Interviewer: The target is a GIY-YIG nuclease family protein from Streptomyces, possibly just one domain, and the design is a 67-residue minibinder.

Target sequence: MNALQPKGEPPERTALYRLYDASERLLYVGISNNLQTRWHHHTISKPWWHLVTRRDIQWHPDRTAADAAETEAIVTEEPLFNIDKVPRQTLRTGYYDDTADRKKARRLLRRDAKRHYFHVGRTVHITVLAERYEVSARTLYSEIMRGNEHCFSQSRMRITILYAPKF

Starting binder: MRELKDLSVDEFYYILDMLKENPDHPAVEDILELMLEAVKDKESPDFKELKKELEAFLEEVRRRRAQ

Predicted structure:
Amino acid sequence: MNALQPKGEPPERTALYRLYDASERLLYVGISNNLQTRWHHHTISKPWWHLVTRRDIQWHPDRTAADAAETEAIVTEEPLFNIDKVPRQTLRTGYYDDTADRKKARRLLRRDAKRHYFHVGRTVHITVLAERYEVSARTLYSEIMRGNEHCFSQSRMRITILYAPKF
Amino acid sequence: MRELKDLSVDEFYYILDMLKENPDHPAVEDILELMLEAVKDKESPDFKELKKELEAFLEEVRRRRAQ
Repeated sequence: MNALQPKGEPPERTALYRLYDASERLLYVGISNNLQTRWHHHTISKPWWHLVTRRDIQWHPDRTAADAAETEAIVTEEPLFNIDKVPRQTLRTGYYDDTADRKKARRLLRRDAKRHYFHVGRTVHITVLAERYEVSARTLYSEIMRGNEHCFSQSRMRITILYAPKF
Repeated sequence: MRELKDLSVDEFYYILDMLKENPDHPAVEDILELMLEAVKDKESPDFKELKKELEAFLEEVRRRRAQ
């Protein structure tokens, strides 16, 4: 006896996946309806991918079910790399008091200079770096350029290091 | 096959900064030790600075656990 196929498309099922290292440590939990594409993006964007040795897949009937399971897994299983970031402000408007931003920018510029980030030949996107530092781009530009104007060639918001800046 | 030792210094800093966001996680100490082993023979100035930061954070993690 053949059951009739239901009309319309079935709900799109979504995988909950867990990524483990060689010692069975839970590194990351995620969801995807296309694991090959998602994991390919991880290989490009996540340096910790090199620690992954085992992957586990649990299918859920739709994205809503997978999303709820992901949330519970993150809370209860505490994967190492599921770090939620507060959405960053991309532009500060209306109020201008940049004292805290200047101090933060100086600290992070010095940290990254000590880490040799500002080596000769590197191109830095100022808006991208400001977003990563969680400071306004205007303040970061000012702190980069202060006493270092001769160190860079500039095209729009991109600067290329010609001489090592001092921060 | 890519191994941990083949990462750039910037990629190691990416991992280190992520570990610093979750310092009490039970895996942090062991991963720091793997990273130090992976870079033990690298002698460029950027890797020397990375090793100092890895060692400092590993000492901090060990101190937290001895508490």

What is the site like?

Designer: The target offers a largely nonpolar surface, running from P47, W48, H50 and L51 to a loop bearing L80, F81 and I83, with charged residues such as R25 nearby. All structures and effects here are predictions, and no binding measurement contributes. Each mutant is compared with the incumbent, the best design so far.

Interviewer: Take L7N+Y13F+E53T. Binder L7 rests on target H50, while Y13 and E53 meet target R115, E53 through a salt bridge.

Designer: It scores level with the incumbent, which stays. The binder shifts, and N7 hydrogen-bonds to target H50 and the P47 backbone. F13 and T53 lack lasting contacts, and binder N22 loses its bond to the target L80 backbone. Gains and losses may cancel.

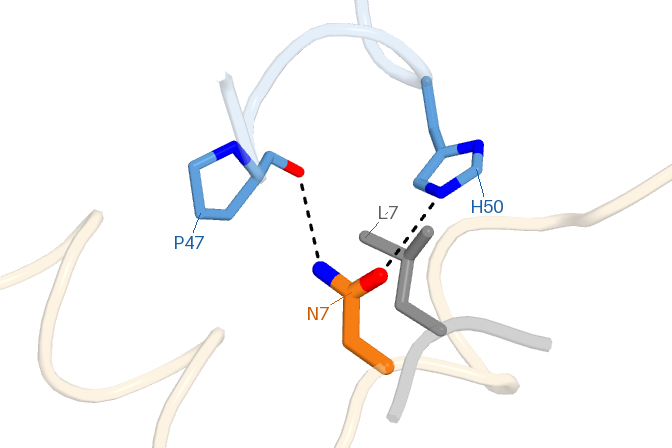
L7N beside target P47 and H50, with the old side chain gray, the new one orange and target residues blue. Throughout, dashed lines are the polar contacts of just the one model drawn; the description keeps to bonds found in a majority of the models.

Interviewer: What about H25A? This binder loop histidine lies against target L80 and hydrogen-bonds to the E78 backbone.

Designer: It is inferior by the score, and no reliable placement emerges. Alanine has neither the ring nor the hydrogen-bonding nitrogens, so the histidine probably helps anchor this loop.

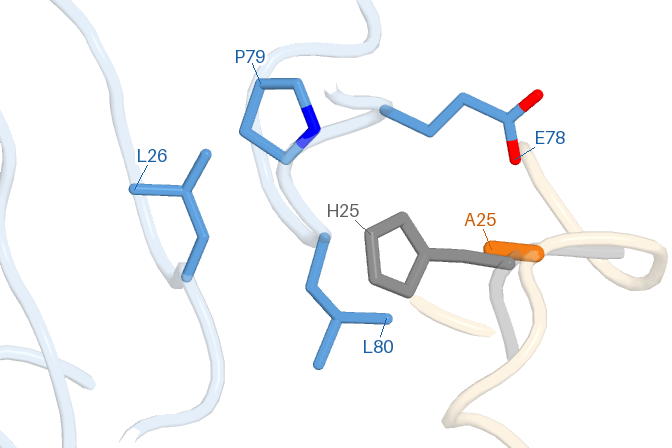
H25A near target L26, E78, P79 and L80.

Interviewer: And V28I, in helix 2, where valine only grazes target L80?

Designer: The score is essentially unchanged, so valine stays. Isoleucine also just brushes L80, although binder I15 gains contact with target F81. The extra methyl group seems tolerated but of little use.

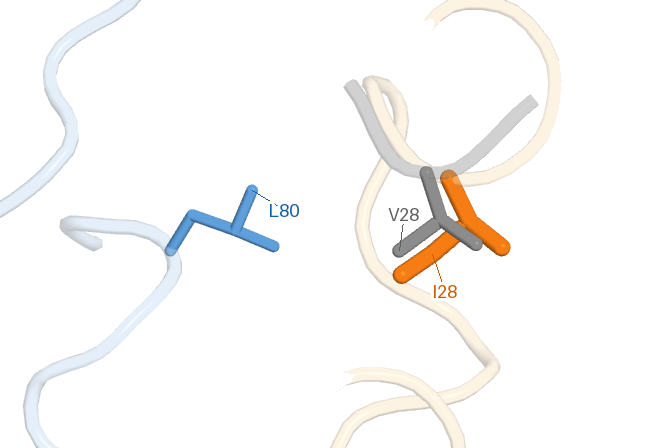
V28I next to target L80.

Interviewer: In Y14S+E49L, the helix 1 tyrosine touches target P47 and hydrogen-bonds to K46, and the helix 3 glutamate pairs with target K114.

Designer: That ties with the incumbent and is not kept. S14 still touches P47, and L49 meets target H116. Both polar links look dispensable, unless the new packing compensates.

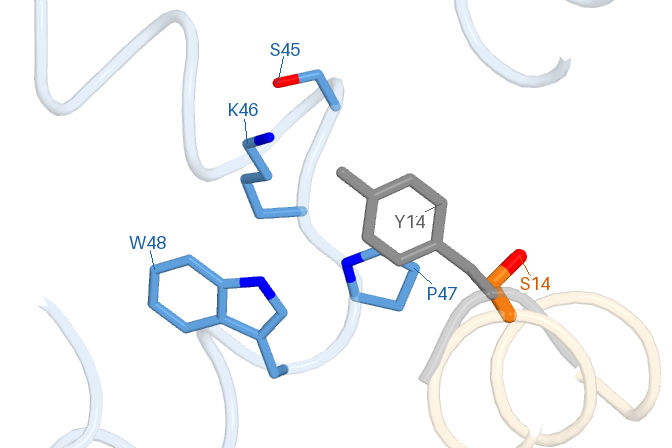
Y14S with target S45, K46, P47 and W48.

Interviewer: How does Y13F+L19M fare? Both are in helix 1, Y13 against target R115 and L19 against target L80 and F81.

Designer: It scores above the incumbent and replaces it. M19 keeps both partners while the binder repositions. F13 now meets target R158, and binder D17 forms a salt bridge to R158 and touches target H125, though binder K20 brings a like charge near R158. Flexible methionine may ease the shift, but neither substitution is isolated.

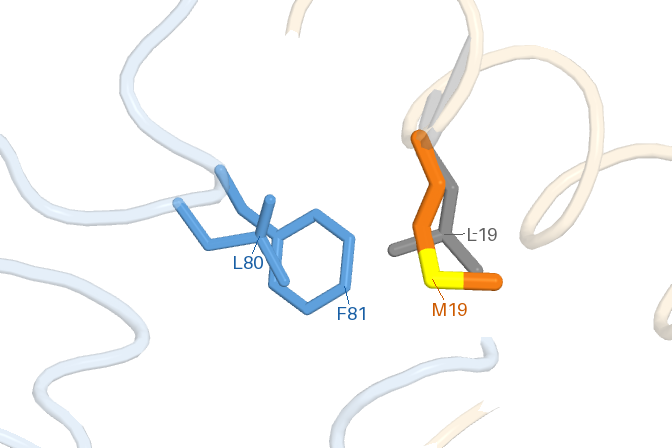
L19M at target L80 and F81, with the old binder superposed on the new pose.

Interviewer: Consider L4F+M18V+N22R. L4 touches target L51, and M18 touches target F81, I83 and V128. Loop residue N22 contacts target L80 and hydrogen-bonds to its backbone.

Designer: This mutant is superior by the score and becomes the incumbent. F4 spans target H50 and L51, V18 retains F81 and I83, and R22 bonds to the backbones of both L80 and N82. Binder H25 adds a bond to the target L26 backbone. The broad ring and arginine's reach are plausible contributors, though the credit cannot be divided.

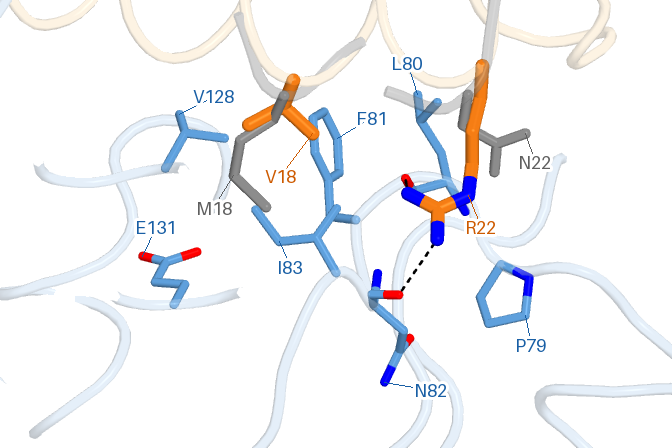
N22R and M18V among target P79, L80, F81, N82, I83, V128 and E131.

Interviewer: What of F4I+Y14A+D30T? F4 covers target H50 and L51, Y14 lies on target P47 and H125, and D30 in helix 2 pairs with target R25.

Designer: It scores far below the incumbent. I4 and A14 hardly reach the target, T30 only skims target S23, and binder H25 loses its bond to target L26. Giving up two rings and a salt bridge together probably costs too much.

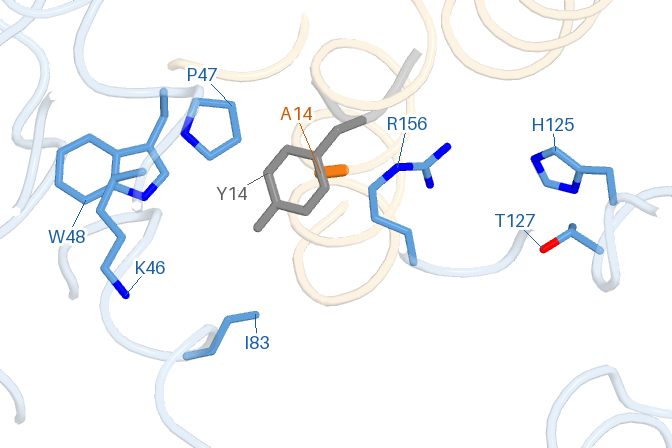
Y14A with target K46, P47, W48, I83, H125, T127 and R156.

Interviewer: In A27K+E53Q, the helix 2 alanine sits against target R25, and the glutamate has no persistent partner.

Designer: The mutant is greatly inferior by the score, and its position is uncertain. A long, positive lysine could crowd and repel R25, though an effect of E53Q cannot be excluded.

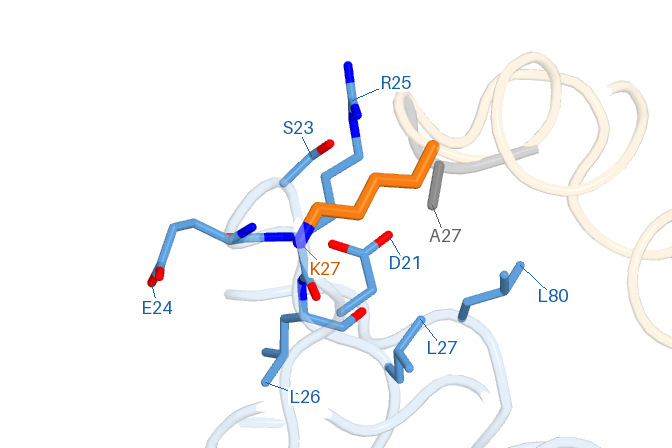
A27K, overlaid on the earlier pose, near target R25, L26, L27 and L80.

Interviewer: How about Y14T+D17Y? Y14 touches target P47 and H125, and its helix neighbor D17 forms the salt bridge with target R158.

Designer: It scores below the incumbent. T14 keeps only P47, and Y17 finds no regular partner. Losing the charge pair may matter, as may placing threonine, a poor helix former, in helix 1.

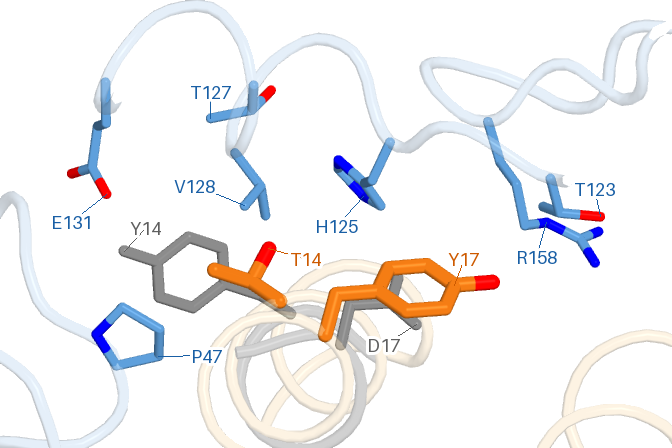
Y14T and D17Y near target P47, H125, T127, V128 and R158.

Interviewer: Take D10N+Y14F+H25K. D10 in helix 1 pairs with target R156, and Y14 touches target P47 and H125. H25 rests on target L80 and bonds to the L26, E78 and L80 backbones.

Designer: By the score it is much inferior, with no dependable binding arrangement. Given the H25A result, I suspect the missing histidine, since lysine cannot reproduce its compact bonding geometry. The other substitutions may contribute.

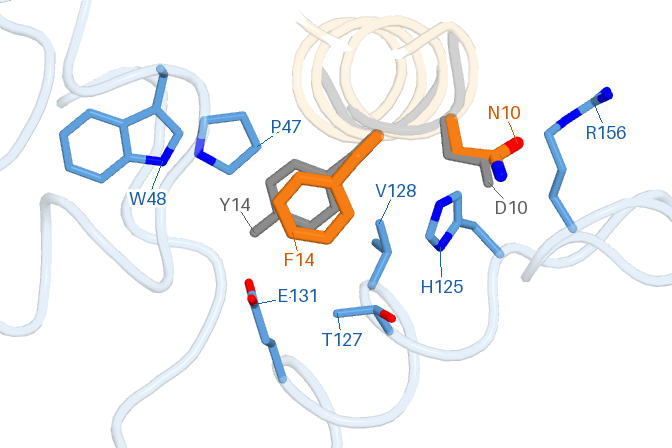
Y14F and D10N, overlaid on the earlier pose, near target P47, H125, E131 and R156.

Interviewer: And V18Y alone? The valine contacts target F81 and I83.

Designer: It scores above the incumbent and takes over. Tyrosine keeps both contacts, reaches target V128 and hydrogen-bonds to the F81 backbone. Elsewhere, binder M1 meets target W49 and H50, while binder R22 and H25 each lose a backbone bond. The gain belongs to this substitution, probably because a ring with a polar tip suits a nonpolar patch edged by exposed backbone.

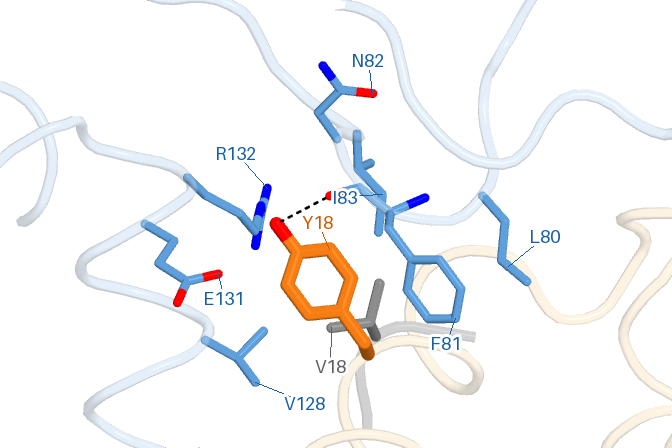
V18Y among target L80, F81, N82, I83, V128, E131 and R132.

Interviewer: What happens with Y14N+I15P? Y14 now touches target P47, T127 and V128 and hydrogen-bonds to E131, while I15 lies on target P47, W48 and F81.

Designer: The pair is superior by the score and is carried forward. N14 touches only P47, and P15 keeps P47 and F81. Binder Y18 adds target N82, and binder R22 regains its bond to the L80 backbone, but the salt bridge from binder D10 to target R156 disappears. These contacts do not clearly explain the gain. Proline usually disrupts helices, so a local reshaping is one possibility.

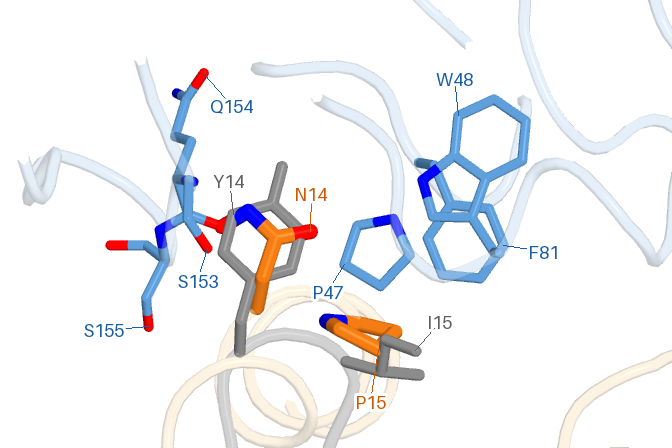
Y14N and I15P near target P47, W48 and F81, with the old binder superposed on the new pose.

Interviewer: Consider F4L+R22N. F4 covers target H50 and L51. R22 touches target L80, bonds to the P79, L80 and N82 backbones and pairs with D84.

Designer: It falls far below the incumbent on the score, without a trustworthy placement. Asparagine is neutral and probably too short for that network, and leucine offers less flat surface. Both are starting residues, so the design seems to have come to rely on one or both replacements.

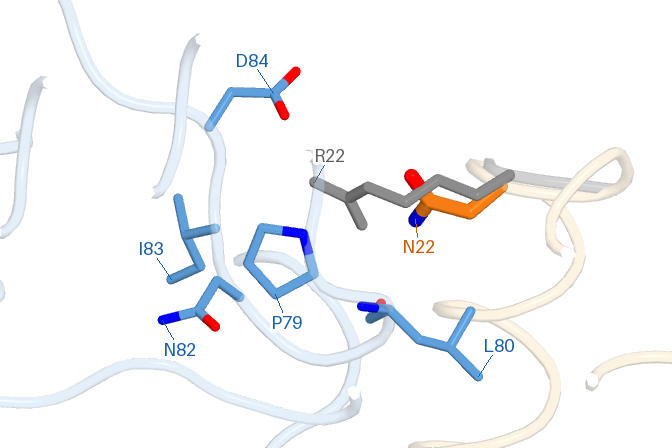
R22N, overlaid on the earlier pose, with target P79, L80, N82, I83 and D84.

Interviewer: And F4I+F13N? F4 has those same partners, while F13 now has no lasting target contact.

Designer: This one is far inferior by the score, and where it sits is unclear. Every mutant that removes F4 fares poorly, suggesting that its ring matters, but each has other substitutions. Here asparagine might also destabilize helix 1.

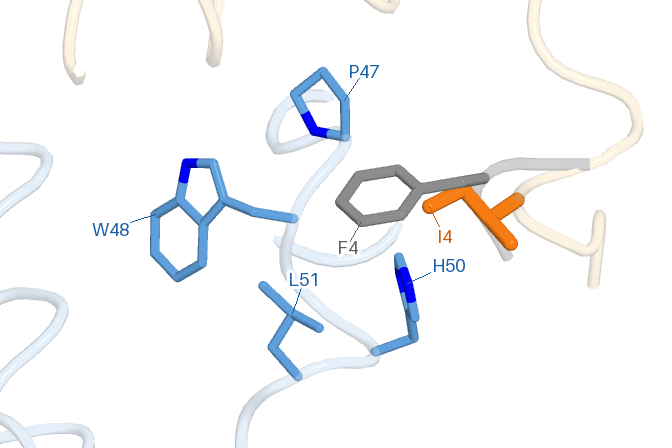
F4I, overlaid on the earlier pose, beside target P47, W48, H50 and L51.

Interviewer: In L7K+D17K+Y18F, L7 touches target P47, D17 only brushes target R156 and R158, and Y18 lies along target F81, N82 and I83.

Designer: It scores far below the incumbent, with no convincing docked structure. K7 puts charge by a nonpolar contact, K17 could repel the arginines, and F18 lacks the hydroxyl. Any of these could be responsible.

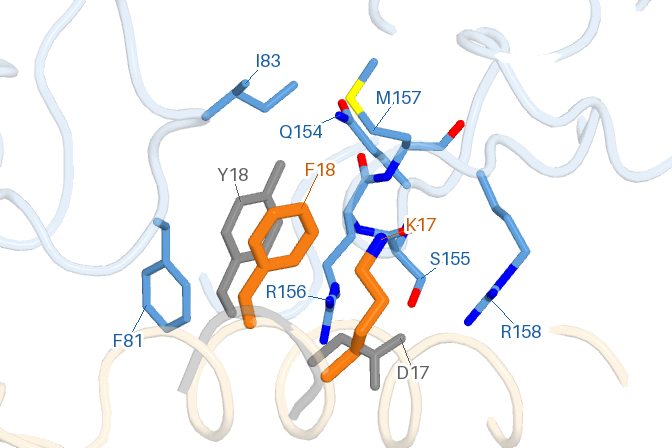
Y18F and D17K, overlaid on the earlier pose, near target F81, I83, R156 and R158.

Interviewer: What about F13Y+P26N? F13 lacks a steady partner, and loop residue P26 touches target R25 and hydrogen-bonds to it through its own backbone.

Designer: The mutant is inferior by the score. N26 keeps both interactions and Y13 remains unpartnered, so the contacts offer no explanation. Proline may help by stiffening the loop.

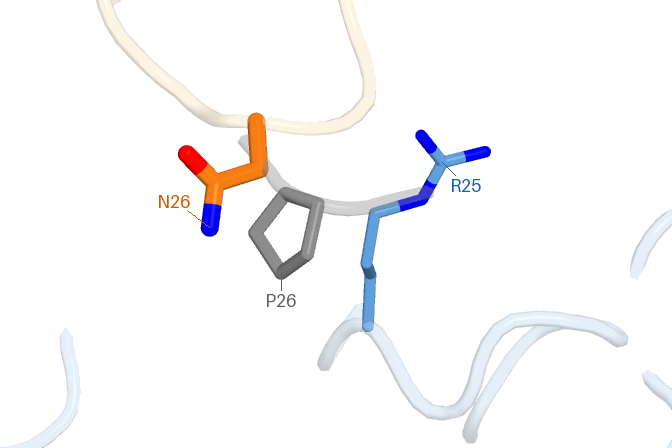
P26N against target R25.

Interviewer: Which design comes out best overall?

Designer: The incumbent carrying L4F+Y13F+Y14N+I15P+M18Y+L19M+N22R relative to the start. It scores far above the starting binder, and its interface is predicted with confidence.

Its sequence: MREFKDLSVDEFFNPLDYMKERPDHPAVEDILELMLEAVKDKESPDFKELKKELEAFLEEVRRRRAQ

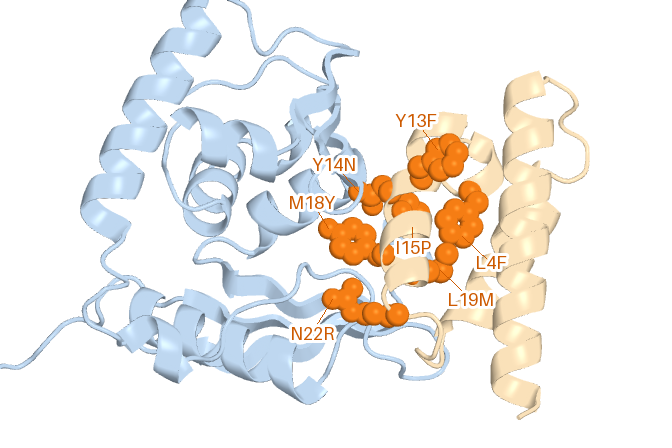
The whole final complex, with the target pale blue, the binder pale orange and side chains that differ from the start as orange spheres.

Interviewer: So what does this target want from a binder?

Designer: The predictions favor nonpolar packing combined with hydrogen bonds to the target's exposed loop backbone. The clearest evidence, from single substitutions, supports tyrosine at binder position 18, against target F81 and I83, and histidine at 25, beside target L80. Combined substitutions point to an aromatic ring at 4, over target H50 and L51, and arginine at 22, reaching the target loop backbone and D84.

Binder L7, N14 and P15 cover target P47, although position 14 shows no simple size rule. Nonpolar M19, V28 and I31 complete the packing across target L80, F81 and L51. Around target R25, the predictions favor keeping the binder's rigid P26, small A27 and acidic D30.

For predicted binding, avoid replacing binder H25 or shrinking F4, Y18 or R22, and be wary of lysines next to the target's arginines.